The target was SsrA-binding protein.

Target sequence: MGKKDKKNNTLAQNRKAYHDYFIEETFEAGIALVGTEVKSIRGGKANLKDSYASIRNGEVFVCNMHVSPYEQGNIFNRDPLRERKLLLHKSQINTLLGYTAQQGYTLIPLSLYLKNGRVKVALGVAKGKKNYDKRDAIAAKAAKRDIDRQMKERMRY

Starting nanobody: QVQLQESGGGLVQPGGSLRLSCAASGFAVSNSAMSWVRQAPGEGREWVSGILPLDGGTDYADSVKGRFTIARDNVKNTLYLLMDSLKSDDTAVYYCAKTFYSAGDEEEFYVTSWGQGTQVTVSS

Predicted starting complex, target first:
């Protein structure tokens, strides 16, 4: 089985975001989760479609990320759409704030994955394709691979 | 301010090897899609290789697959191109580039910043 991405570590992908946006930078962030959410996410029950991140009071939050309730979690289940704090260094948060002050940039969660047993978020600094001025860049063809499709719908290395 | 500075070019015999370096400042190399692009005399610019942010993977033009390796050192904030089995067709100015990337435009990317270039000459 050929491996071209982070096989078996990927928990969710925002495929539409890569289609809708140019991604200028990507930051690895931790995410504050409660115990039942961790089980749901590891079970593939998170959906990143139409999610985004916002910065409030010096902290970064993922909004509109759906995490399905854990079936055995009864009284400990949380709102599936609750906002979740991202864990980033202060300098990274300052960089992200600088981007959000510029016209046409938004912060988009691109994927959830496991690293060293912890859930991580690939947070993208995204610019809508209609907001990009093609005259300021030299287009070059590249062999582009869909990083979420190695053997069906997987990331590749 | 984003700056990219290439080095490591030079004259080499066919079959030889070189390692190009691109020292980056103003951003973390690990956070951006990066590329090597070359321009031979009298030719347009040709994409050579690219690396996606974080551990997102690498890709190569068919003309260099198996001979070239793109890599980065996040501590030194430096991008590399390791070139083996060099041919005369590889003679070009090689540029380091910071790029946007998108899966939706499968065969296109756009350069936001270029280095000054480093000359690689392969002659017998």
């Amino acid at each position: 089985m050929g491996k071209k991405d982070k096989k078996n570590n990927t928990l969710a992908q925002n495929r539409k975001a890569y289609h809708d946006y140019f991604i200028e930078e990507t930051f690895e962030a931790g995410i504050a989760l409660v115990g039942t959410e961790v089980k749901s996410i590891r079970g593939g029950k998170a959906n990143l479609k139409d999610s985004y991140a916002s910065i409030r009071n010096g902290e970064v939050f993922v909004c509109n990320m759906h995490v399905s309730p854990y079936e055995q979690g009864n009284i400990f289940n949380r709102d599936p759409l609750r906002e979740r704090k991202l864990l980033l260094h202060k300098s990274q948060i300052n960089t992200l704030l600088g981007y959000t002050a510029q016209q046409g940039y938004t912060l988009i969660p691109l994927s959830l994955y496991l690293k060293n047993g912890r859930v991580k978020v690939a947070l993208g600094v995204a610019k809508g394709k209609k907001n990009y001025d093609k005259r300021d860049a030299i287009a070059a063809k590249a062999a582009k691979r869909d990083i979420d499709r190695q053997m069906k719908e997987r990331m590749r290395y | 301010q984003v700056q990219l500075q290439e080095s490591g070019g030079g004259l080499v015999q066919p079959g030889g090897s070189l390692r190009l370096s691109c020292a980056a400042s103003g951003f973390a190399v690990s956070n951006s899609a990066m590329s090597w692009v070359r321009q031979a005399p009298g030719e347009g610019r040709e994409w050579v290789s690219g690396i996606l942010p974080l551990d997102g993977g690498t890709d190569y033009a068919d003309s260099v697959k198996g001979r070239f390796t793109i890599a980065r050192d996040n501590v030194k904030n430096t991008l590399y191109l390791l070139m083996d089995s060099l041919k005369s067709d590889d003679t070009a100015v090689y540029y380091c580039a910071k790029t946007f990337y998108s899966a939706g435009d499968e065969e296109e990317f756009y350069v936001t910043s270029w280095g000054q270039g480093t000359q690689v000459t392969v002659s017998s």

All structures here were predicted, and each verdict on binding was computed from them rather than measured.

Round one tried N31S in CDR1, and my read was a loss in predicted affinity. Asparagine had rested against target E25 and T26. Serine kept the backbone hydrogen bond to T26 and added a bond to E25, but no longer packed against T26, perhaps because it is shorter. The starting design remained the running best.

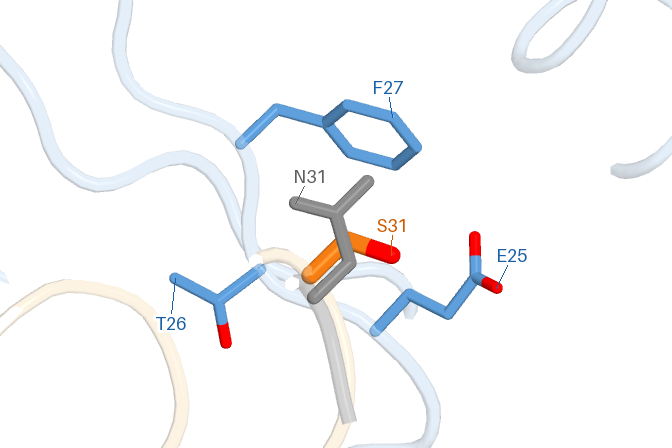
N31S beside target E25, T26 and F27, with the old side chain gray, the new one orange and target residues blue. In every panel, a dashed line is a polar contact in that particular model; a bond that most other predictions lack is treated as absent in the text.

In the presence of S102Q, in CDR3, predicted binding appeared unaffected. Serine had hydrogen-bonded to target K129 and the backbone of Y18, whereas glutamine simply lay against F22 and K129. The pose shifted, and new framework contacts with target I138 and A140 may have offset the lost bonds. The change was not kept.

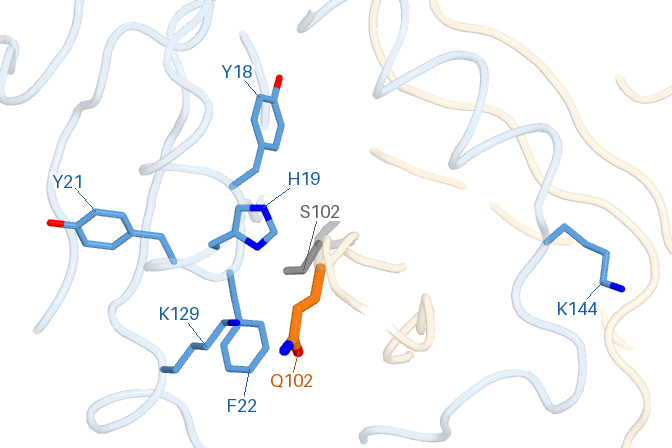
S102Q with target Y18, F22 and K129.

With L54M, in CDR2, modelled affinity probably fell. Methionine retained leucine's contacts with target T26 and E28 and also reached F27, but the binder moved and its Y101 left target Y18. An extra local contact need not improve the whole interface, and leucine stayed.

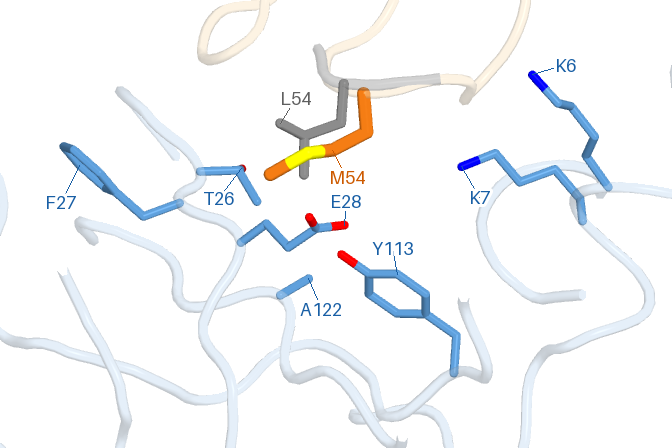
L54M with target T26, F27 and E28.

My read on G57A/A103L/Y110K was a gain in predicted affinity. In CDR3, L103 kept alanine's backbone bond and packing with target Y18, extended to H19, K152 and M155, and added backbone hydrogen bonds to H19 and K129. K110 gave up tyrosine's contact with target F22 and only grazed Y132 and K144, while A57 in CDR2 brushed target R154. The larger hydrophobic side chain at 103 was a plausible contributor, but no change was tested alone. All three entered the running best.

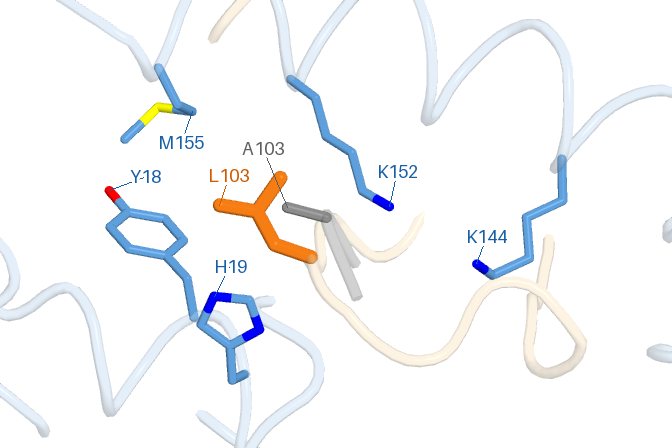
A103L with target Y18, H19, K152 and M155.

In the presence of F27N/S102Y/K110M, predicted binding appeared greatly diminished. Binder position 27 remained at the fringe of target E25, and M110 settled against target Y132, K134 and A137. Y102 still touched target F22 but lost serine's hydrogen bonds to K129 and the Y18 and Y21 backbones. Glutamine had shed similar bonds harmlessly, so the ring's bulk or the accompanying changes may have mattered more. None was kept.

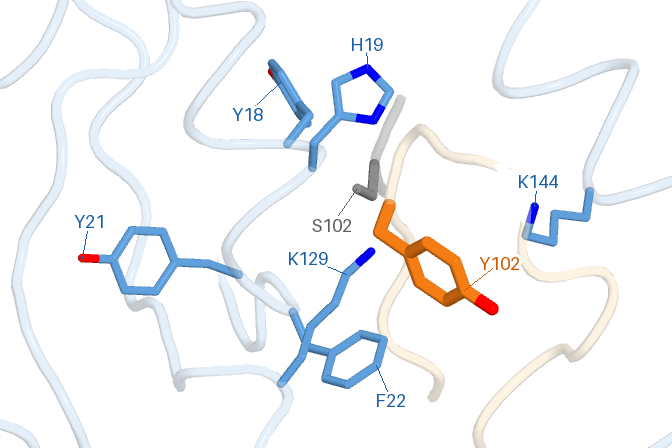
S102Y with target Y18, Y21, F22 and K129.

With F109N, in CDR3, computed affinity stayed about where it was. Phenylalanine had leaned on target A140, and asparagine met K144 instead as the pose shifted. Tolerance of so different a side chain suggested that the ring contributed little. The running best was unchanged.

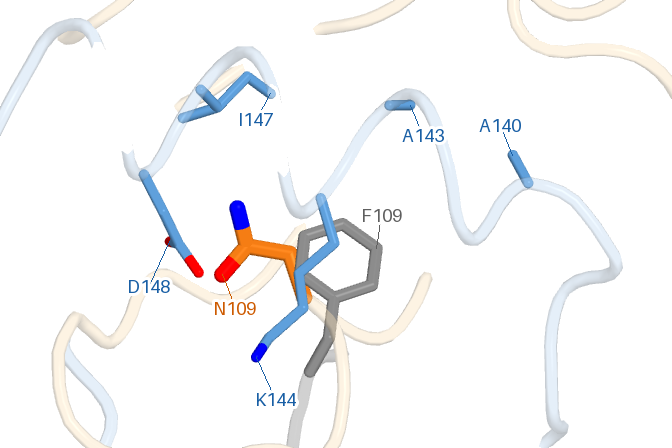
F109N with target A140 and K144.

I read L54R/G56I/Y101V as a loss in predicted affinity. L54 had nestled among target T26, F27, E28 and A122, while arginine abandoned that patch and sat near the like-charged target K6. I56 gained a contact with target R154. V101 preserved the backbone bond to target I23 and the contact with Y18, but lost M151. Reduced hydrophobic packing was a reasonable explanation, though no single change could be blamed, and the set was dropped.

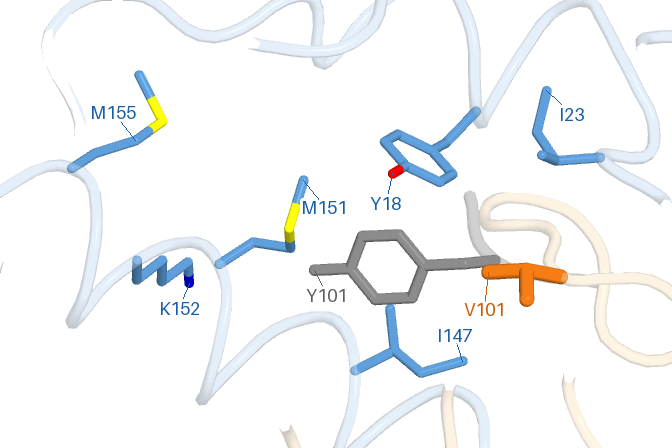
Y101V with target Y18, I23 and M151.

In the presence of E107W, in CDR3, modelled binding appeared unaffected. Glutamate had hardly reached target K141, whereas tryptophan lay against A142 and made a backbone bond to A140. The binder also slid away from target D146, Q150 and M151, apparently trading one set of contacts for another. Glutamate stayed.

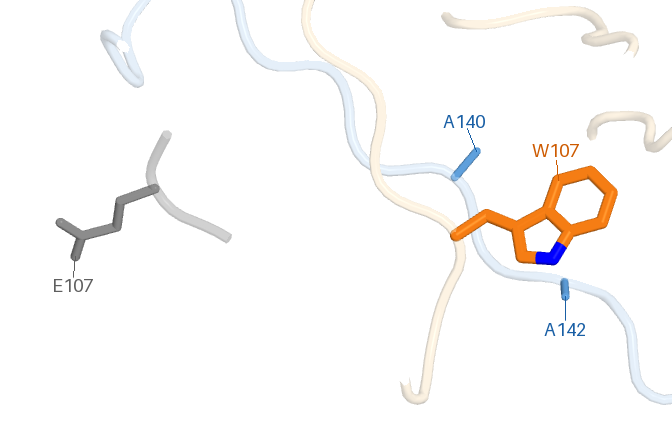
E107W with target A140 and A142, the old binder laid onto the new pose.

With S30R, in CDR1, predicted affinity rose. Serine had no steady partner, but the long, positive arginine formed a salt bridge with target E28, evidently outweighing its proximity to target K115. The pose held, and binder K98 gained a salt bridge with target E25. Positive charge seemed to suit this acidic strand, and R30 joined the running best.

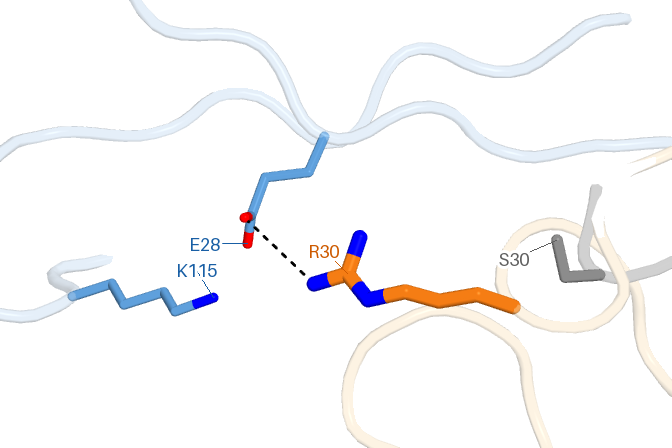
S30R with target E28 and K115.

My read on T99D, in CDR3, was a large loss in predicted affinity. Threonine had only skimmed target I23 and E24, and the aspartate variant could not be placed reliably on the target. Repulsion from the acidic strand was a possible cause, but there were no trustworthy new contacts to check it against. Threonine was retained.

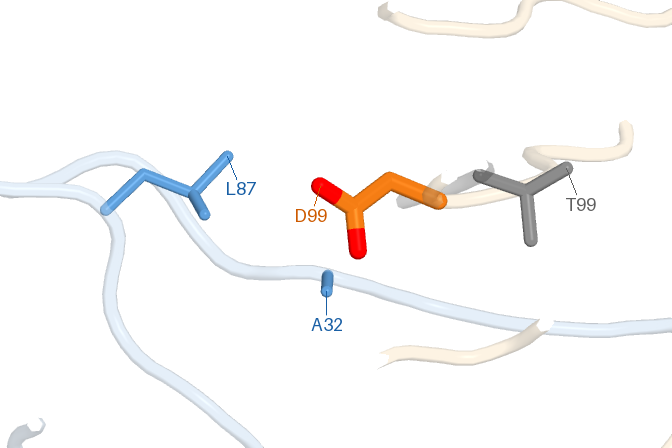
T99D with target A32 and L87, the old binder laid onto the new pose.

In the presence of N31L, computed binding appeared sharply diminished. Asparagine had packed against target T26 and shared a backbone bond with it, while leucine left no dependable model of the complex. Since both a smaller polar residue and a similarly sized hydrophobic one had fared worse, the position seemed to need asparagine's size and polarity together. N31 stayed.

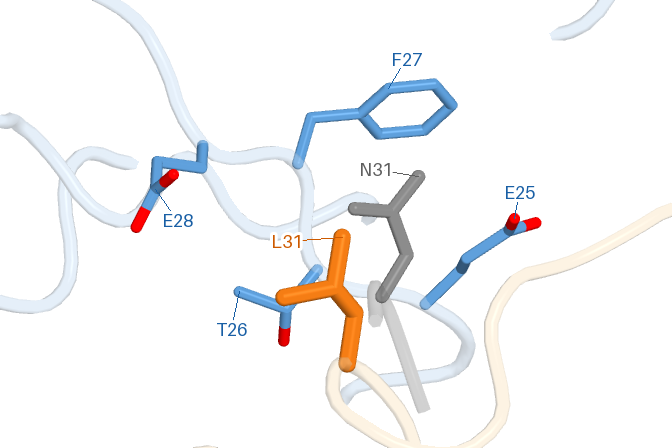
N31L with target E25, T26, F27 and E28.

With L103K, modelled affinity fell steeply. Lysine retained leucine's packing against target Y18 and H19 along with the backbone bonds, so the local contacts did not explain the drop. The pose shifted, however, separating binder L54 from target A122 and breaking the bridge from binder K98 to target E25. Positive charge may have been unwelcome near the target's lysines, and the change was discarded.

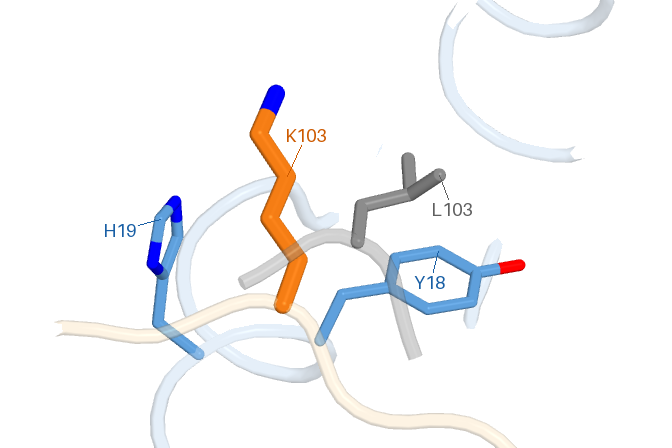
L103K with target Y18 and H19, the old binder laid onto the new pose.

I read A28T/D55E/L103M as a loss in predicted affinity. T28 scarcely reached target E25, and position 55 had no steady partner before or after. M103 made backbone bonds to target Y18 and H19 but lost leucine's packing against both. Branched leucine may have fitted those rings better, although the other changes clouded the comparison. The running best stood.

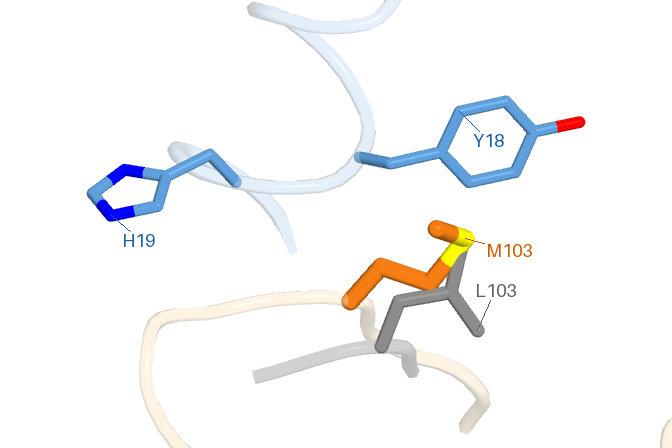
L103M with target Y18 and H19.

In the presence of F100V, in CDR3, predicted binding appeared enhanced. Phenylalanine had touched target F22 and E24, and the smaller valine kept both while adding I23 and Y132. Binder Y101 also gained packing against target I23, and binder S102 bonded to the backbone of target H19. A compact side chain may have let the loop sit closer to the strand, outweighing the loss of binder K98's bridge to target E25. V100 was carried forward.

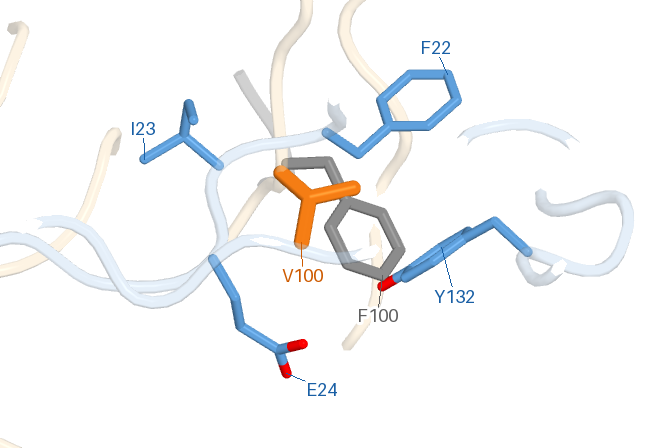
F100V with target F22, I23, E24 and Y132, the old binder laid onto the new pose.

With A57Y/E107K/E108W, computed affinity stayed roughly level. Position 57 moved from target Q150 to K3. K107 lost glutamate's salt bridge with target K152 but also escaped the like-charged D148. W108 kept the contact with target F22 and spread across A137, K141, M155 and Y157. Losses elsewhere, including binder Y101 against target Y18, may have cancelled the added packing. None of the three was adopted.

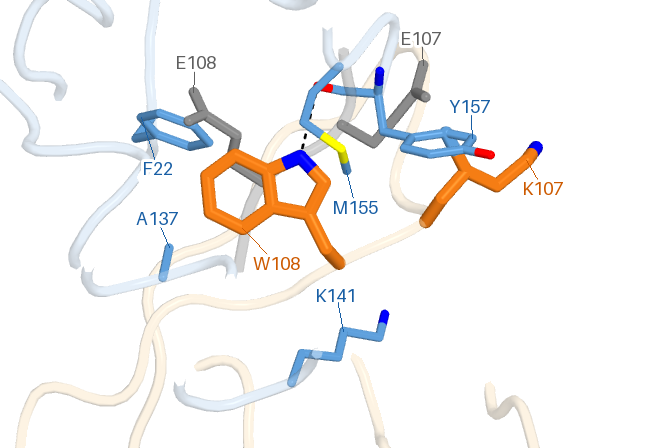
E108W and E107K with target F22, A137, K141, M155 and Y157, the old binder laid onto the new pose.

My read on E107W, now made in the newer running best, was a probable loss in predicted affinity. Tryptophan lay along target K144, I147, D148, M151 and K152, but removed glutamate's salt bridge with K152. That bridge had been absent when the same change proved neutral earlier, which might explain the difference. E107 was retained.

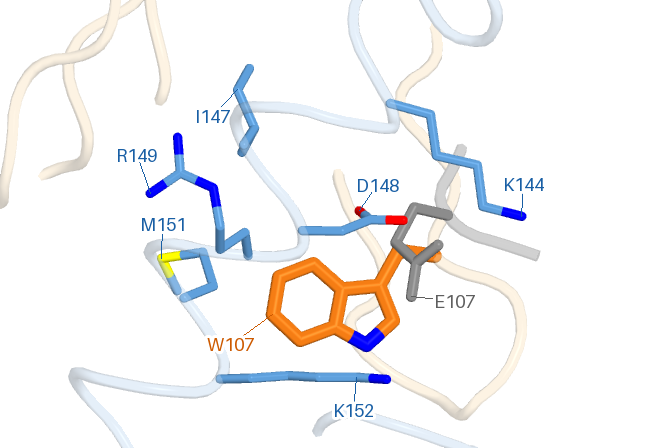
E107W with target K144, I147, D148, M151 and K152.

In the presence of G56D, in CDR2, modelled binding appeared unaffected. Glycine had just brushed target R154, and aspartate formed salt bridges with both R154 and K4. Meanwhile binder N31, L52 and L54 lost packing against target E25, M151 and F27, respectively, perhaps offsetting the new charge pairs. The change was not kept.

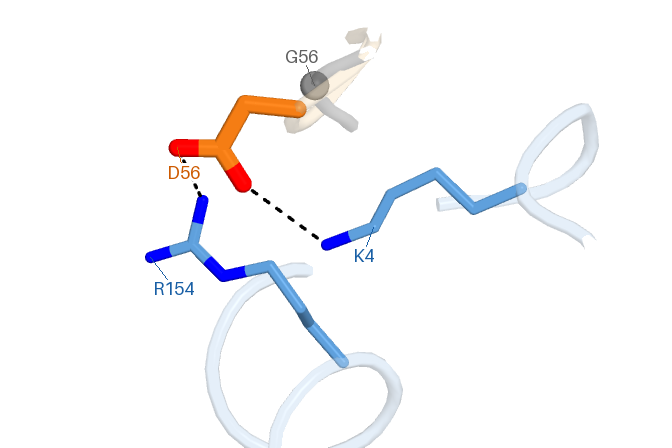
G56D with target K4 and R154.

The best design overall carried S30R/G57A/F100V/A103L/Y110K. It had a confidently modelled interface and was predicted to bind far better than the start.

Final sequence: QVQLQESGGGLVQPGGSLRLSCAASGFAVRNSAMSWVRQAPGEGREWVSGILPLDGATDYADSVKGRFTIARDNVKNTLYLLMDSLKSDDTAVYYCAKTVYSLGDEEEFKVTSWGQGTQVTVSS

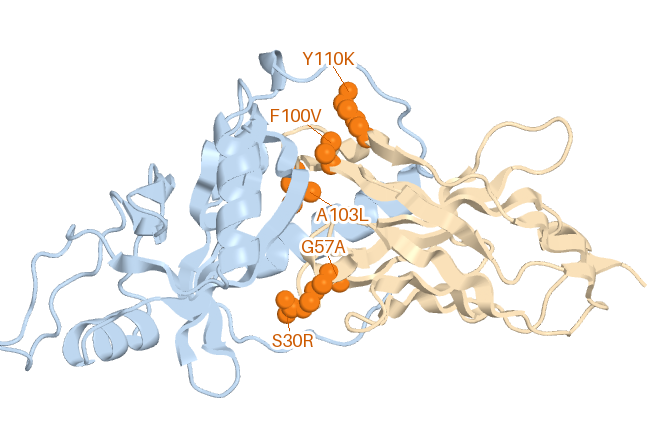
The whole final complex, with the target pale blue, the binder pale orange and side chains that differ from the start as orange spheres.

The predictions favored a binder that followed the target closely from Y18 to E28, with backbone hydrogen bonds from binder positions 31, 101 and 103. Along the acidic strand, they favored arginine at 30 and lysine at 98, paired with target E28 and E24, plus asparagine at 31 and leucine at 54 beside target T26. In CDR3, the preferred combination was a compact valine at 100, tyrosine at 101, serine at 102 (where glutamine was tolerated) and hydrophobic leucine at 103 against target Y18, M151 and M155.

They disfavored aspartate at binder position 99, lysine at 103, serine or leucine at 31, and probably methionine at 54. Extra bulk at 107 and 108 or new salt bridges from 56 brought no predicted gain, so preserving the fit along the strand appeared to matter more than adding contacts around it.